The target is a putative pinE invertase/site-specific DNA recombinase from Enterobacteriaceae.

Target sequence: MLIGYVRVSTNDQNTDLQRNALNCAGCELIFEDKISGTKSERPGLKKLLRTLSAGDTLVVWKLDRLGRSMRHLVILVEELRERGVNFRSLTDAIDISTSMGRFFFYVMGALAEIEFQD

Starting binder sequence: SFTQNLRTLLRHMRGILDRMKARQEARAAAAAGASEEERREMRRRRRMRLMLEELYDYLLEIYRALAAQ

In silico complex, binder last:
């Protein structure tokens, strides 16, 4: 099943556009977290990760909605792959279920690692 | 598509290079009293970034050629 994740700041028009995009992509469930000051917890994402089963696809509107760094995103995506879970980002046109999508995603991760070491 | 993936890569690469440049410039401005070893390391990191800037420019030219079709 396709399961969506959004991270939103308030009741803005961009939030509705994100939800509509996920619905149009075929997401049956959408989990949400709100951006709140310095709070780092993501209970919606935690709930989503507990709900995922092999064969599911995690869908996000943009990569930056899921994580703050490519380094952390690579770790998360690798854990999902080990569980048999696919990953897509709609506006970034990333789809880890394909070899091309995986290649470009890992190249971006390597560049992020170079930046971290700098 | 390949073209869309390349566009996404270029966007992320530009962000990374801009952040690296800003940090390197800040370190250079604050380098009063830096040891020779520290200055050598700063030069090495700058060379790495400049090589990645050249790669970015090359990939951007490829992207523009593909997008013009």
């Amino acid at each position: 099943m396709l399961i969506g994740y959004v991270r939103v700041s308030t009741n803005d028009q961009n939030t509705d556009l994100q939800r509509n995009a996920l619905n149009c992509a075929g997401c049956e469930l959408i989990f949400e977290d709100k951006i709140s000051g310095t709070k780092s917890e993501r209970p919606g994402l935690k709930k989503l990760l507990r709900t995922l089963s092999a064969g599911d696809t995690l869908v996000v509107w943009k990569l930056d909605r899921l994580g703050r760094s490519m380094r952390h995103l690579v770790i998360l995506v690798e854990e999902l792959r080990e569980r048999g879970v696919n990953f897509r980002s709609l506006t970034d046109a990333i789809d880890i279920s394909t070899s091309m999508g995986r290649f470009f995603f890992y190249v971006m991760g390597a560049l992020a690692e170079i930046e971290f070491q700098d | 598509s390949f073209t869309q993936n390349l566009r996404t890569l270029l966007r992320h690469m530009r962000g990374i290079l801009d952040r690296m440049k800003a940090r390197q410039e800040a370190r250079a401005a604050a380098a009063a009293g830096a040891s020779e070893e520290e200055r050598r390391e700063m030069r090495r990191r700058r060379r790495m970034r400049l090589m990645l800037e050249e790669l970015y420019d090359y990939l951007l030219e490829i992207y523009r050629a593909l997008a013009a079709q």

Every structure and every binding outcome described here is computed, not measured, and any of them could be mistaken.

### Step 1: positions 16 and 20

When I to Y at position 16 and M to H at position 20 are introduced together into the working design, predicted binding to the target declines. Both residues lie on the binder's first helix. The model does not place the starting design reliably against the target, nor does it place this variant, so no contact can be compared before and after. Both substitutions exchange an aliphatic or thioether side chain for a more polar ring, which may be a poor trade if these positions face a greasy surface. The pair cannot be separated here, and the starting design is retained.

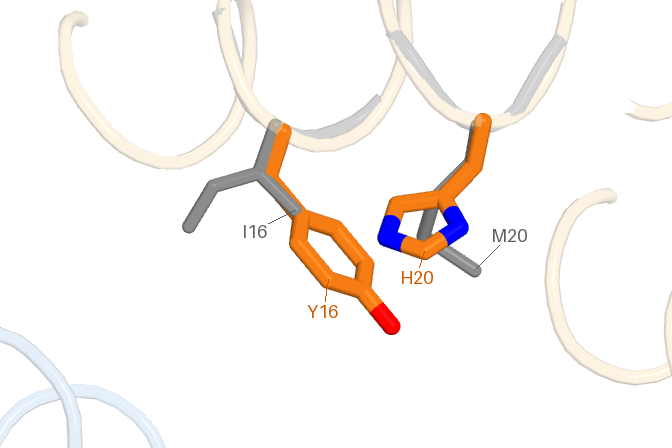
I to Y at position 16 and M to H at position 20, with the old side chains in gray and the new in orange (target residues in these close-ups are blue, though none lies near enough to be drawn here). Only one of the repeated predictions is pictured each time, with dashes for its possible hydrogen bonds; the description keeps to bonds found in a majority of the models.

### Step 2: positions 12 and 20

The second step combines H to I at position 12 with M to Y at position 20, both on the first helix. The takeaway for this pair is that binding deteriorates, according to the prediction. Neither the old side chains nor the new ones have a trustworthy position against the target, so the contacts offer no explanation. The step makes position 12 greasier and position 20 aromatic and more polar, and which of the two matters remains open. The working design is unchanged.

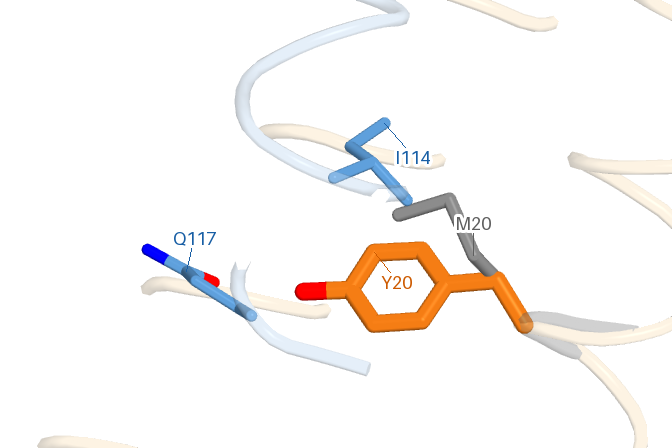
M to Y at position 20, with the old binder laid onto the new pose and the target's I114 and Q117 drawn.

### Step 3: position 16

Following I to Y at position 16, the binder is predicted to bind the target more weakly. This is the first substitution of step 1 taken alone, so the loss there need not depend on the change at position 20. The interface around residue 16 is not modelled with confidence for either side chain. A plausible inference is that the bulkier tyrosine, with its polar hydroxyl, suits this point on the helix less well than compact, wholly aliphatic isoleucine. The working design keeps I16.

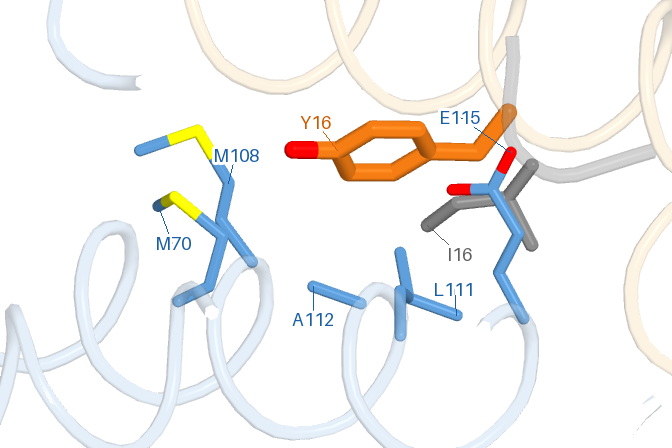
I to Y at position 16, with the target's M70, M108, L111, A112 and E115 drawn.

### Step 4: position 9

With respect to the target, the variant carrying L to I at position 9 is predicted to be a worse binder than the working design. Residue 9 sits in the first half of helix 1. Leucine and isoleucine are equally greasy and nearly equal in size, differing mainly in where the side chain branches, so the result may reflect shape more than polarity. The modelled complexes are too uncertain to show which target residues are involved, and L9 stays.

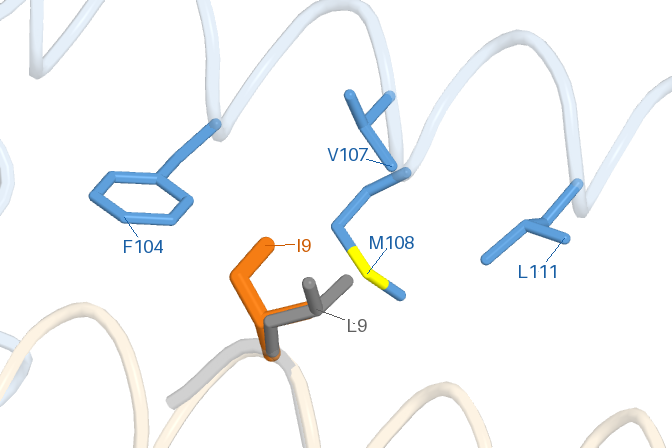
L to I at position 9, with the target's F104, V107, M108 and L111 drawn.

### Step 5: position 23

When R to Y at position 23 is introduced into the working design, predicted binding declines. The residue lies in the later part of helix 1. The substitution removes a positive charge and puts an uncharged aromatic ring in its place. The target carries acidic residues, among them E115 and D118, so the loss of charge is a reasonable suspect. It is no more than that, because neither arginine nor tyrosine has a dependable position in the model. R23 is retained.

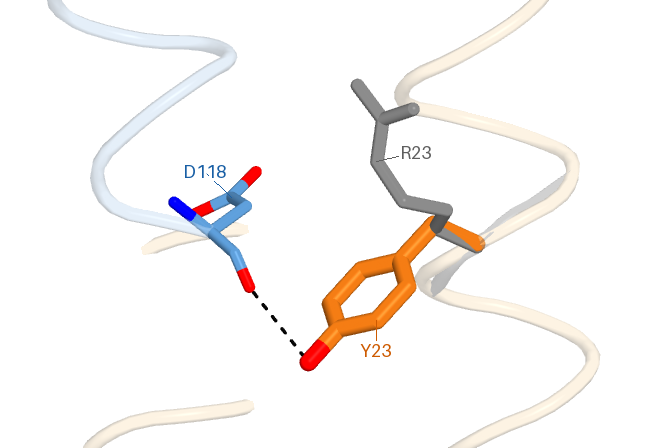
R to Y at position 23, with the old binder laid onto the new pose and the target's D118 drawn.

### Step 6: position 5

The takeaway for N to S at position 5, near the start of helix 1, is that binding holds steady in the prediction. The asparagine has no reliable placement in the working design. The serine does: its side chain hydrogen-bonds to the backbone of the target's A93, and it rests against the target's F104. Serine is small and polar, which fits a hydrogen bond of this kind, yet the new contacts bring no predicted gain, and the model does not show why. The substitution is not carried forward, and N5 remains.

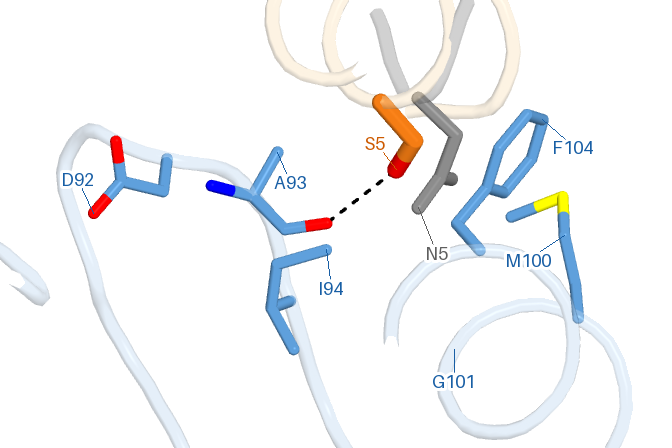
N to S at position 5, with the target's D92, A93, I94, M100, G101 and F104 drawn.

### Step 7: positions 8 and 23

Following T to A at position 8 and R to K at position 23, the binder is predicted to bind the target more weakly. Both residues are on helix 1. The first substitution removes a hydroxyl, and with it the side chain's ability to hydrogen-bond; the second keeps the positive charge but changes the group that carries it. Neither position is modelled confidently before or after, and the two effects cannot be told apart. The working design keeps T8 and R23.

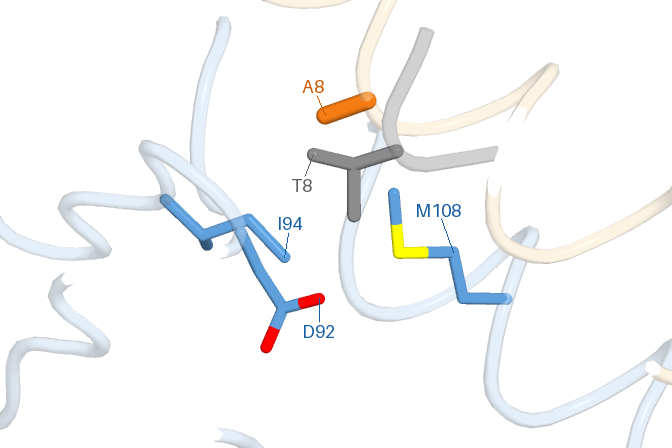
T to A at position 8, with the target's D92, I94 and M108 drawn.

### Step 8: positions 9 and 20

With respect to the target, the variant combining L to Y at position 9 and M to Q at position 20 is predicted to be a worse binder than the working design. Each substitution makes a position on helix 1 more polar, and the tyrosine is also considerably larger than the leucine it replaces. Added polarity may be unwelcome on this face of the helix, but the complex is not confidently modelled, and the pair leaves the cause shared. L9 and M20 are retained.

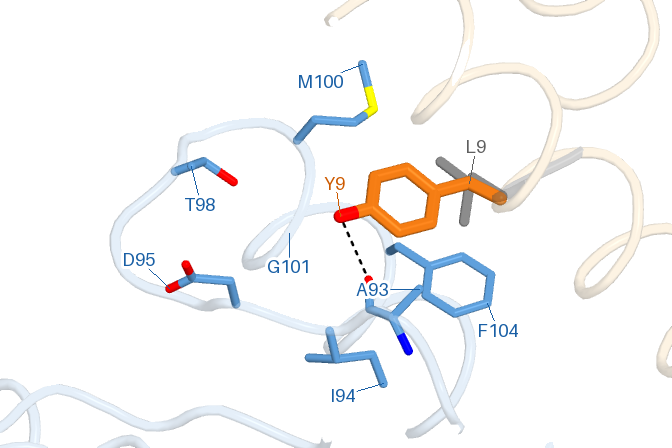
L to Y at position 9, with the old binder laid onto the new pose and the target's A93, I94, D95, T98, M100, G101 and F104 drawn.

### Step 9: positions 2 and 27

When F to Y at position 2 and R to Q at position 27 are introduced together, predicted binding declines. The two residues lie far apart along helix 1. At position 2 an aromatic ring gains a hydroxyl; at position 27 a positive charge is lost. Either change could weaken binding, the second by giving up attraction to acidic target residues, but no reliable pose is available to decide between them. The working design keeps F2 and R27.

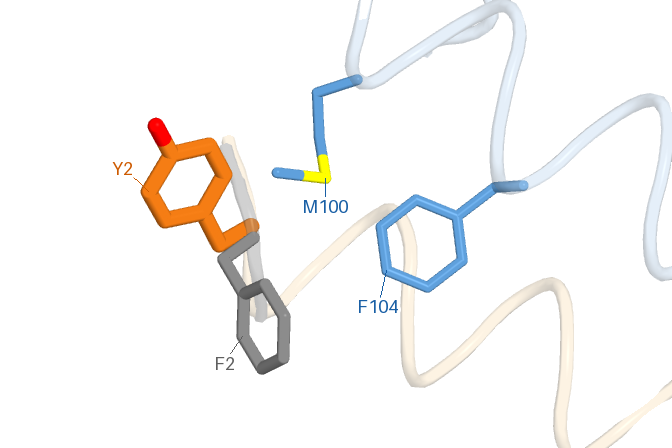
F to Y at position 2, with the target's M100 and F104 drawn.

### Step 10: position 24

The takeaway for Q to G at position 24, towards the end of helix 1, is that binding holds steady in the prediction. Glutamine has no dependable position in the working design, and glycine, which has no side chain to offer, makes no lasting contact with the target. The absence of a penalty suggests that the glutamine contributes little in this context, though an uncertain pose is weak ground for that inference. The substitution is not adopted, and Q24 stays.

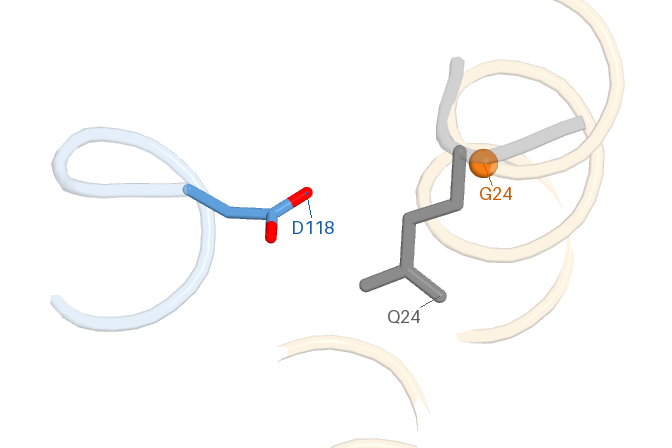
Q to G at position 24, with the target's D118 drawn.

### Step 11: position 16

Following I to K at position 16, the binder is predicted to bind the target more weakly. This replaces an aliphatic side chain with a long, positively charged one at the position where tyrosine is also predicted to weaken binding. Neither isoleucine nor lysine is placed with confidence. The two results together are consistent with a site that prefers a purely greasy side chain, since both replacements bring polarity. The working design still carries I16.

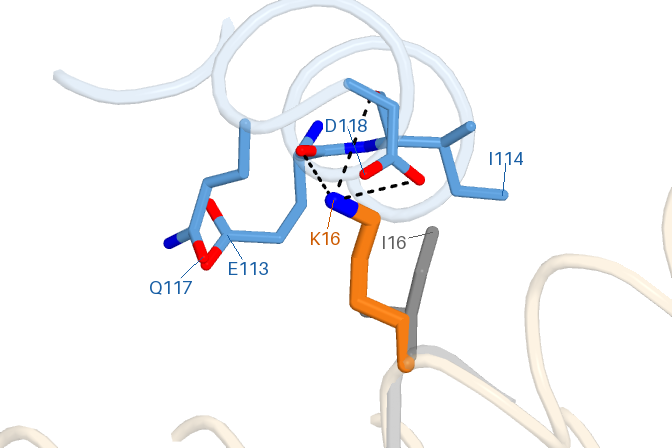
I to K at position 16, with the old binder laid onto the new pose and the target's E113, I114, Q117 and D118 drawn.

### Step 12: position 12

With respect to the target, the variant carrying H to F at position 12 is predicted to be a better binder than the working design. The histidine has no reliable placement, whereas the phenylalanine sits against the target's M70 and M108, both on helices. A nonpolar aromatic ring is a natural partner for two methionines, and this probably accounts for some of the gain. The substitution is carried forward, and F12 becomes part of the working design.

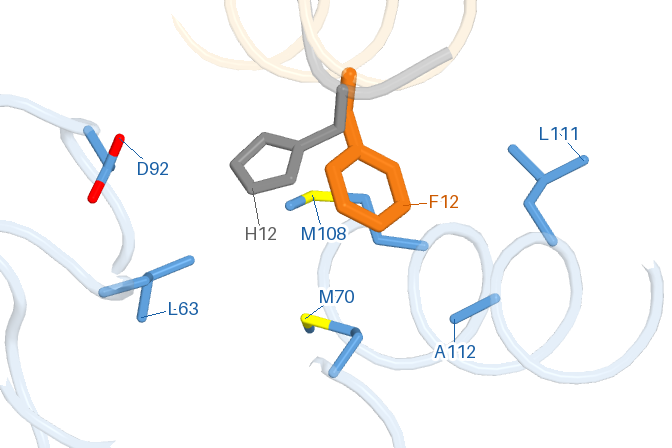
H to F at position 12, with the target's L63, M70, D92, M108, L111 and A112 drawn.

### Step 13: position 2

When F to S at position 2 is introduced into the working design, predicted binding declines. In the working design, F2 lies at the start of helix 1 and nestles against the target's M100 and F104. With serine in its place, the model no longer gives a trustworthy arrangement at this position. Serine is small and polar and cannot replace the greasy surface of the phenylalanine ring, which is the likeliest reason for the loss. F2 is retained.

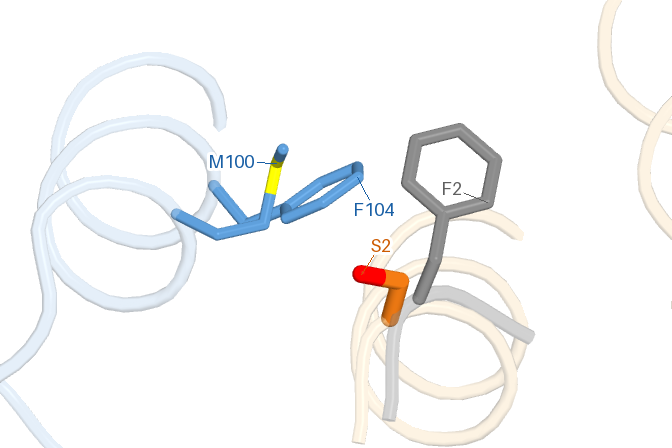
F to S at position 2, with the target's M100 and F104 drawn.

### Step 14: position 5

The takeaway for N to P at position 5 is that binding improves, according to the prediction. The asparagine touches the target's F104; the proline keeps that contact and adds one with A93, on a neighbouring strand. Proline offers a compact nonpolar surface in place of a polar amide, which suits these two greasy neighbours. Serine at this position also reaches both residues, but without a predicted gain, which is consistent with a preference for nonpolar character. The working design now carries P5 alongside F12.

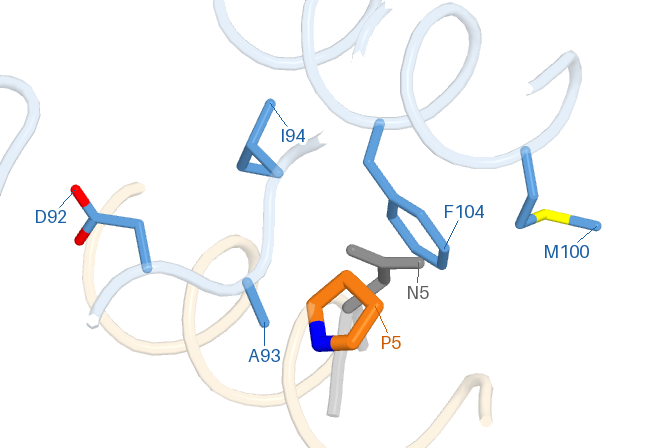
N to P at position 5, with the target's D92, A93, I94, M100 and F104 drawn.

### Step 15: positions 4 and 9

Following Q to N at position 4 and L to A at position 9, the binder is predicted to bind the target much more weakly. Residue 4 makes only marginal contact with the target's D92 and A93, and does so before and after. Residue 9 changes more: the leucine rests on F104 and V107, while the alanine reaches only F104. Elsewhere, the binder's Q24 loses its hydrogen bond to the target's D118. The shortened side chain at position 9 probably contributes, but the paired design does not prove it. Q4 and L9 stay.

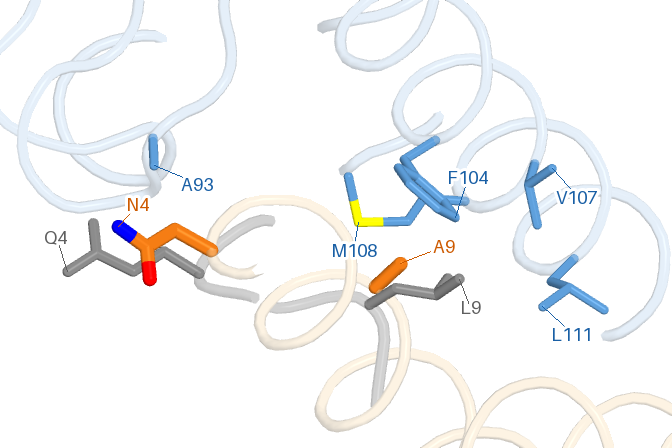
L to A at position 9 and Q to N at position 4, with the target's A93, F104, V107, M108 and L111 drawn.

### Step 16: positions 16 and 52

With respect to the target, the variant with I to F at position 16 and L to M at position 52 is predicted to be a worse binder than the working design. I16 touches the target's L111 and E115; the phenylalanine keeps both and adds M70, M108 and A112. On helix 2, L52 grazes L111 and I114, while the methionine settles on L111 alone. Nearer the start of helix 1, P5 and L6 exchange F104 for M100, and T8 exchanges M108 for I94. The fuller contacts at position 16 do not explain the decline. One possibility is that the larger ring shifts the helix away from a better fit. The working design keeps I16 and L52.

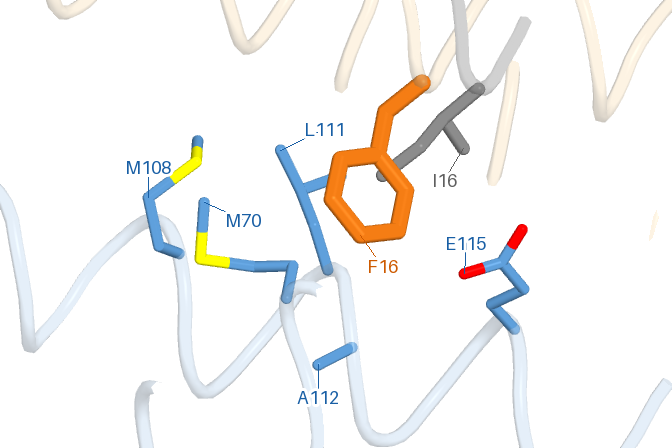
I to F at position 16, with the target's M70, M108, L111, A112 and E115 drawn.

### Step 17: positions 20 and 48

When M to L at position 20 and M to R at position 48 are introduced together, predicted binding improves by a large margin. On helix 1, M20 touches the target's D118, and the leucine touches E115 as well. On helix 2, M48 has no lasting contact, while the arginine lies against I114. Other residues of the binder gain too: the side chain of R23 hydrogen-bonds to the backbone of E115, and R27 forms a salt bridge with D118. An added positive charge near an acidic patch is a plausible source of benefit, but the two substitutions are never tried apart. Both are carried forward.

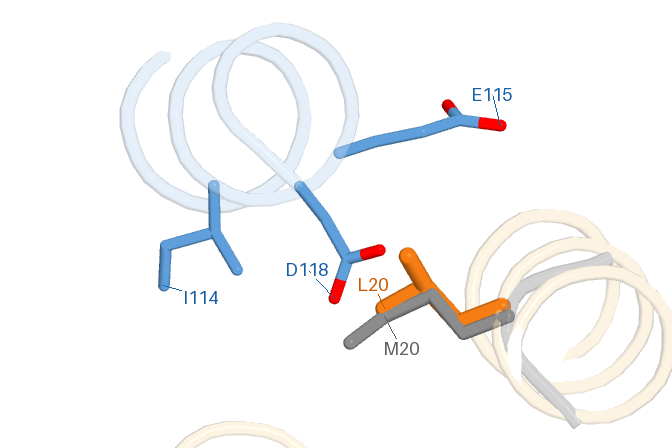
M to L at position 20, with the target's I114, E115 and D118 drawn.

### Step 18: position 4

The takeaway for Q to A at position 4 is that binding holds steady in the prediction. The glutamine only skims the target's D92 and A93 from its place near the start of helix 1, and the alanine does the same. Losing the polar end of the side chain costs nothing apparent, presumably because it makes no firm contact to begin with. The substitution is not adopted, and Q4 remains in the working design.

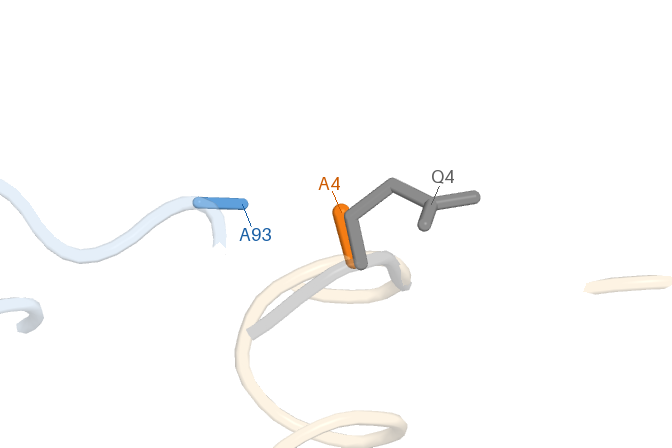
Q to A at position 4, with the target's A93 drawn.

### The final design

The best design overall is the one reached with F12, P5, L20 and R48 in place. It is predicted to bind far better than the starting design, and its interface is modelled with confidence.

Final binder sequence: SFTQPLRTLLRFMRGILDRLKARQEARAAAAAGASEEERREMRRRRRRRLMLEELYDYLLEIYRALAAQ

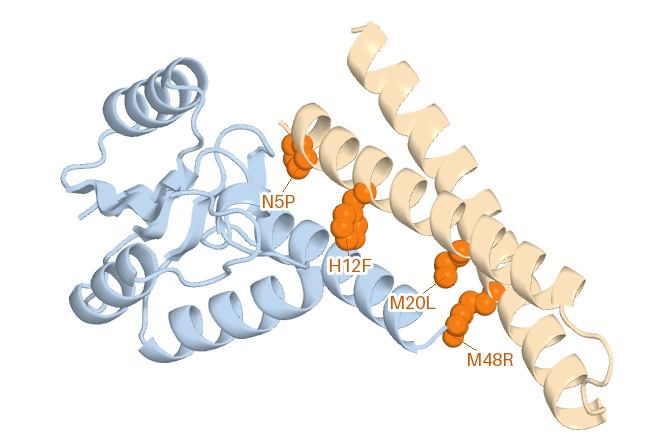
The whole final complex, with the target in pale blue, the binder in pale orange and the side chains that differ from the starting design as orange spheres.

### What this target wants from a binder

The predictions favor a first helix that is greasy over its earlier part and positively charged towards its end. At the greasy end, F2, P5, L6 and L9 lie along the target's M100, F104 and V107. Position 2 favors phenylalanine over serine, and position 5 favors proline over asparagine or serine. Position 9 favors leucine: isoleucine alone is predicted to be worse, and tyrosine and alanine also fare worse, though each in company with another substitution. T8 hydrogen-bonds to the backbone of D92, but its value is tested only in a pair.

In the middle, F12 meets M70 and M108, where an aromatic, nonpolar side chain is favored over histidine. M13 and I16 reach L111. Position 16 favors isoleucine, with tyrosine and lysine each predicted to weaken binding and phenylalanine doing so alongside a change at position 52.

At the charged end, R19, R23 and R27 form salt bridges with the target's E115 or D118. Replacing R23 with tyrosine is predicted to hurt, while the evidence for R27 comes only from a pair. L20 and, on the second helix, R48 arrive together with a large predicted gain that cannot be divided between them. The second helix otherwise contributes through R45 on D118 and L52 on L111 and I114.

What the predictions advise against is polarity among the greasy contacts, loss of positive charge opposite E115 and D118, and the assumption that more contact means better binding, which the phenylalanine at position 16 does not support. Position 4 appears tolerant of alanine, and is a poor place to look for gains.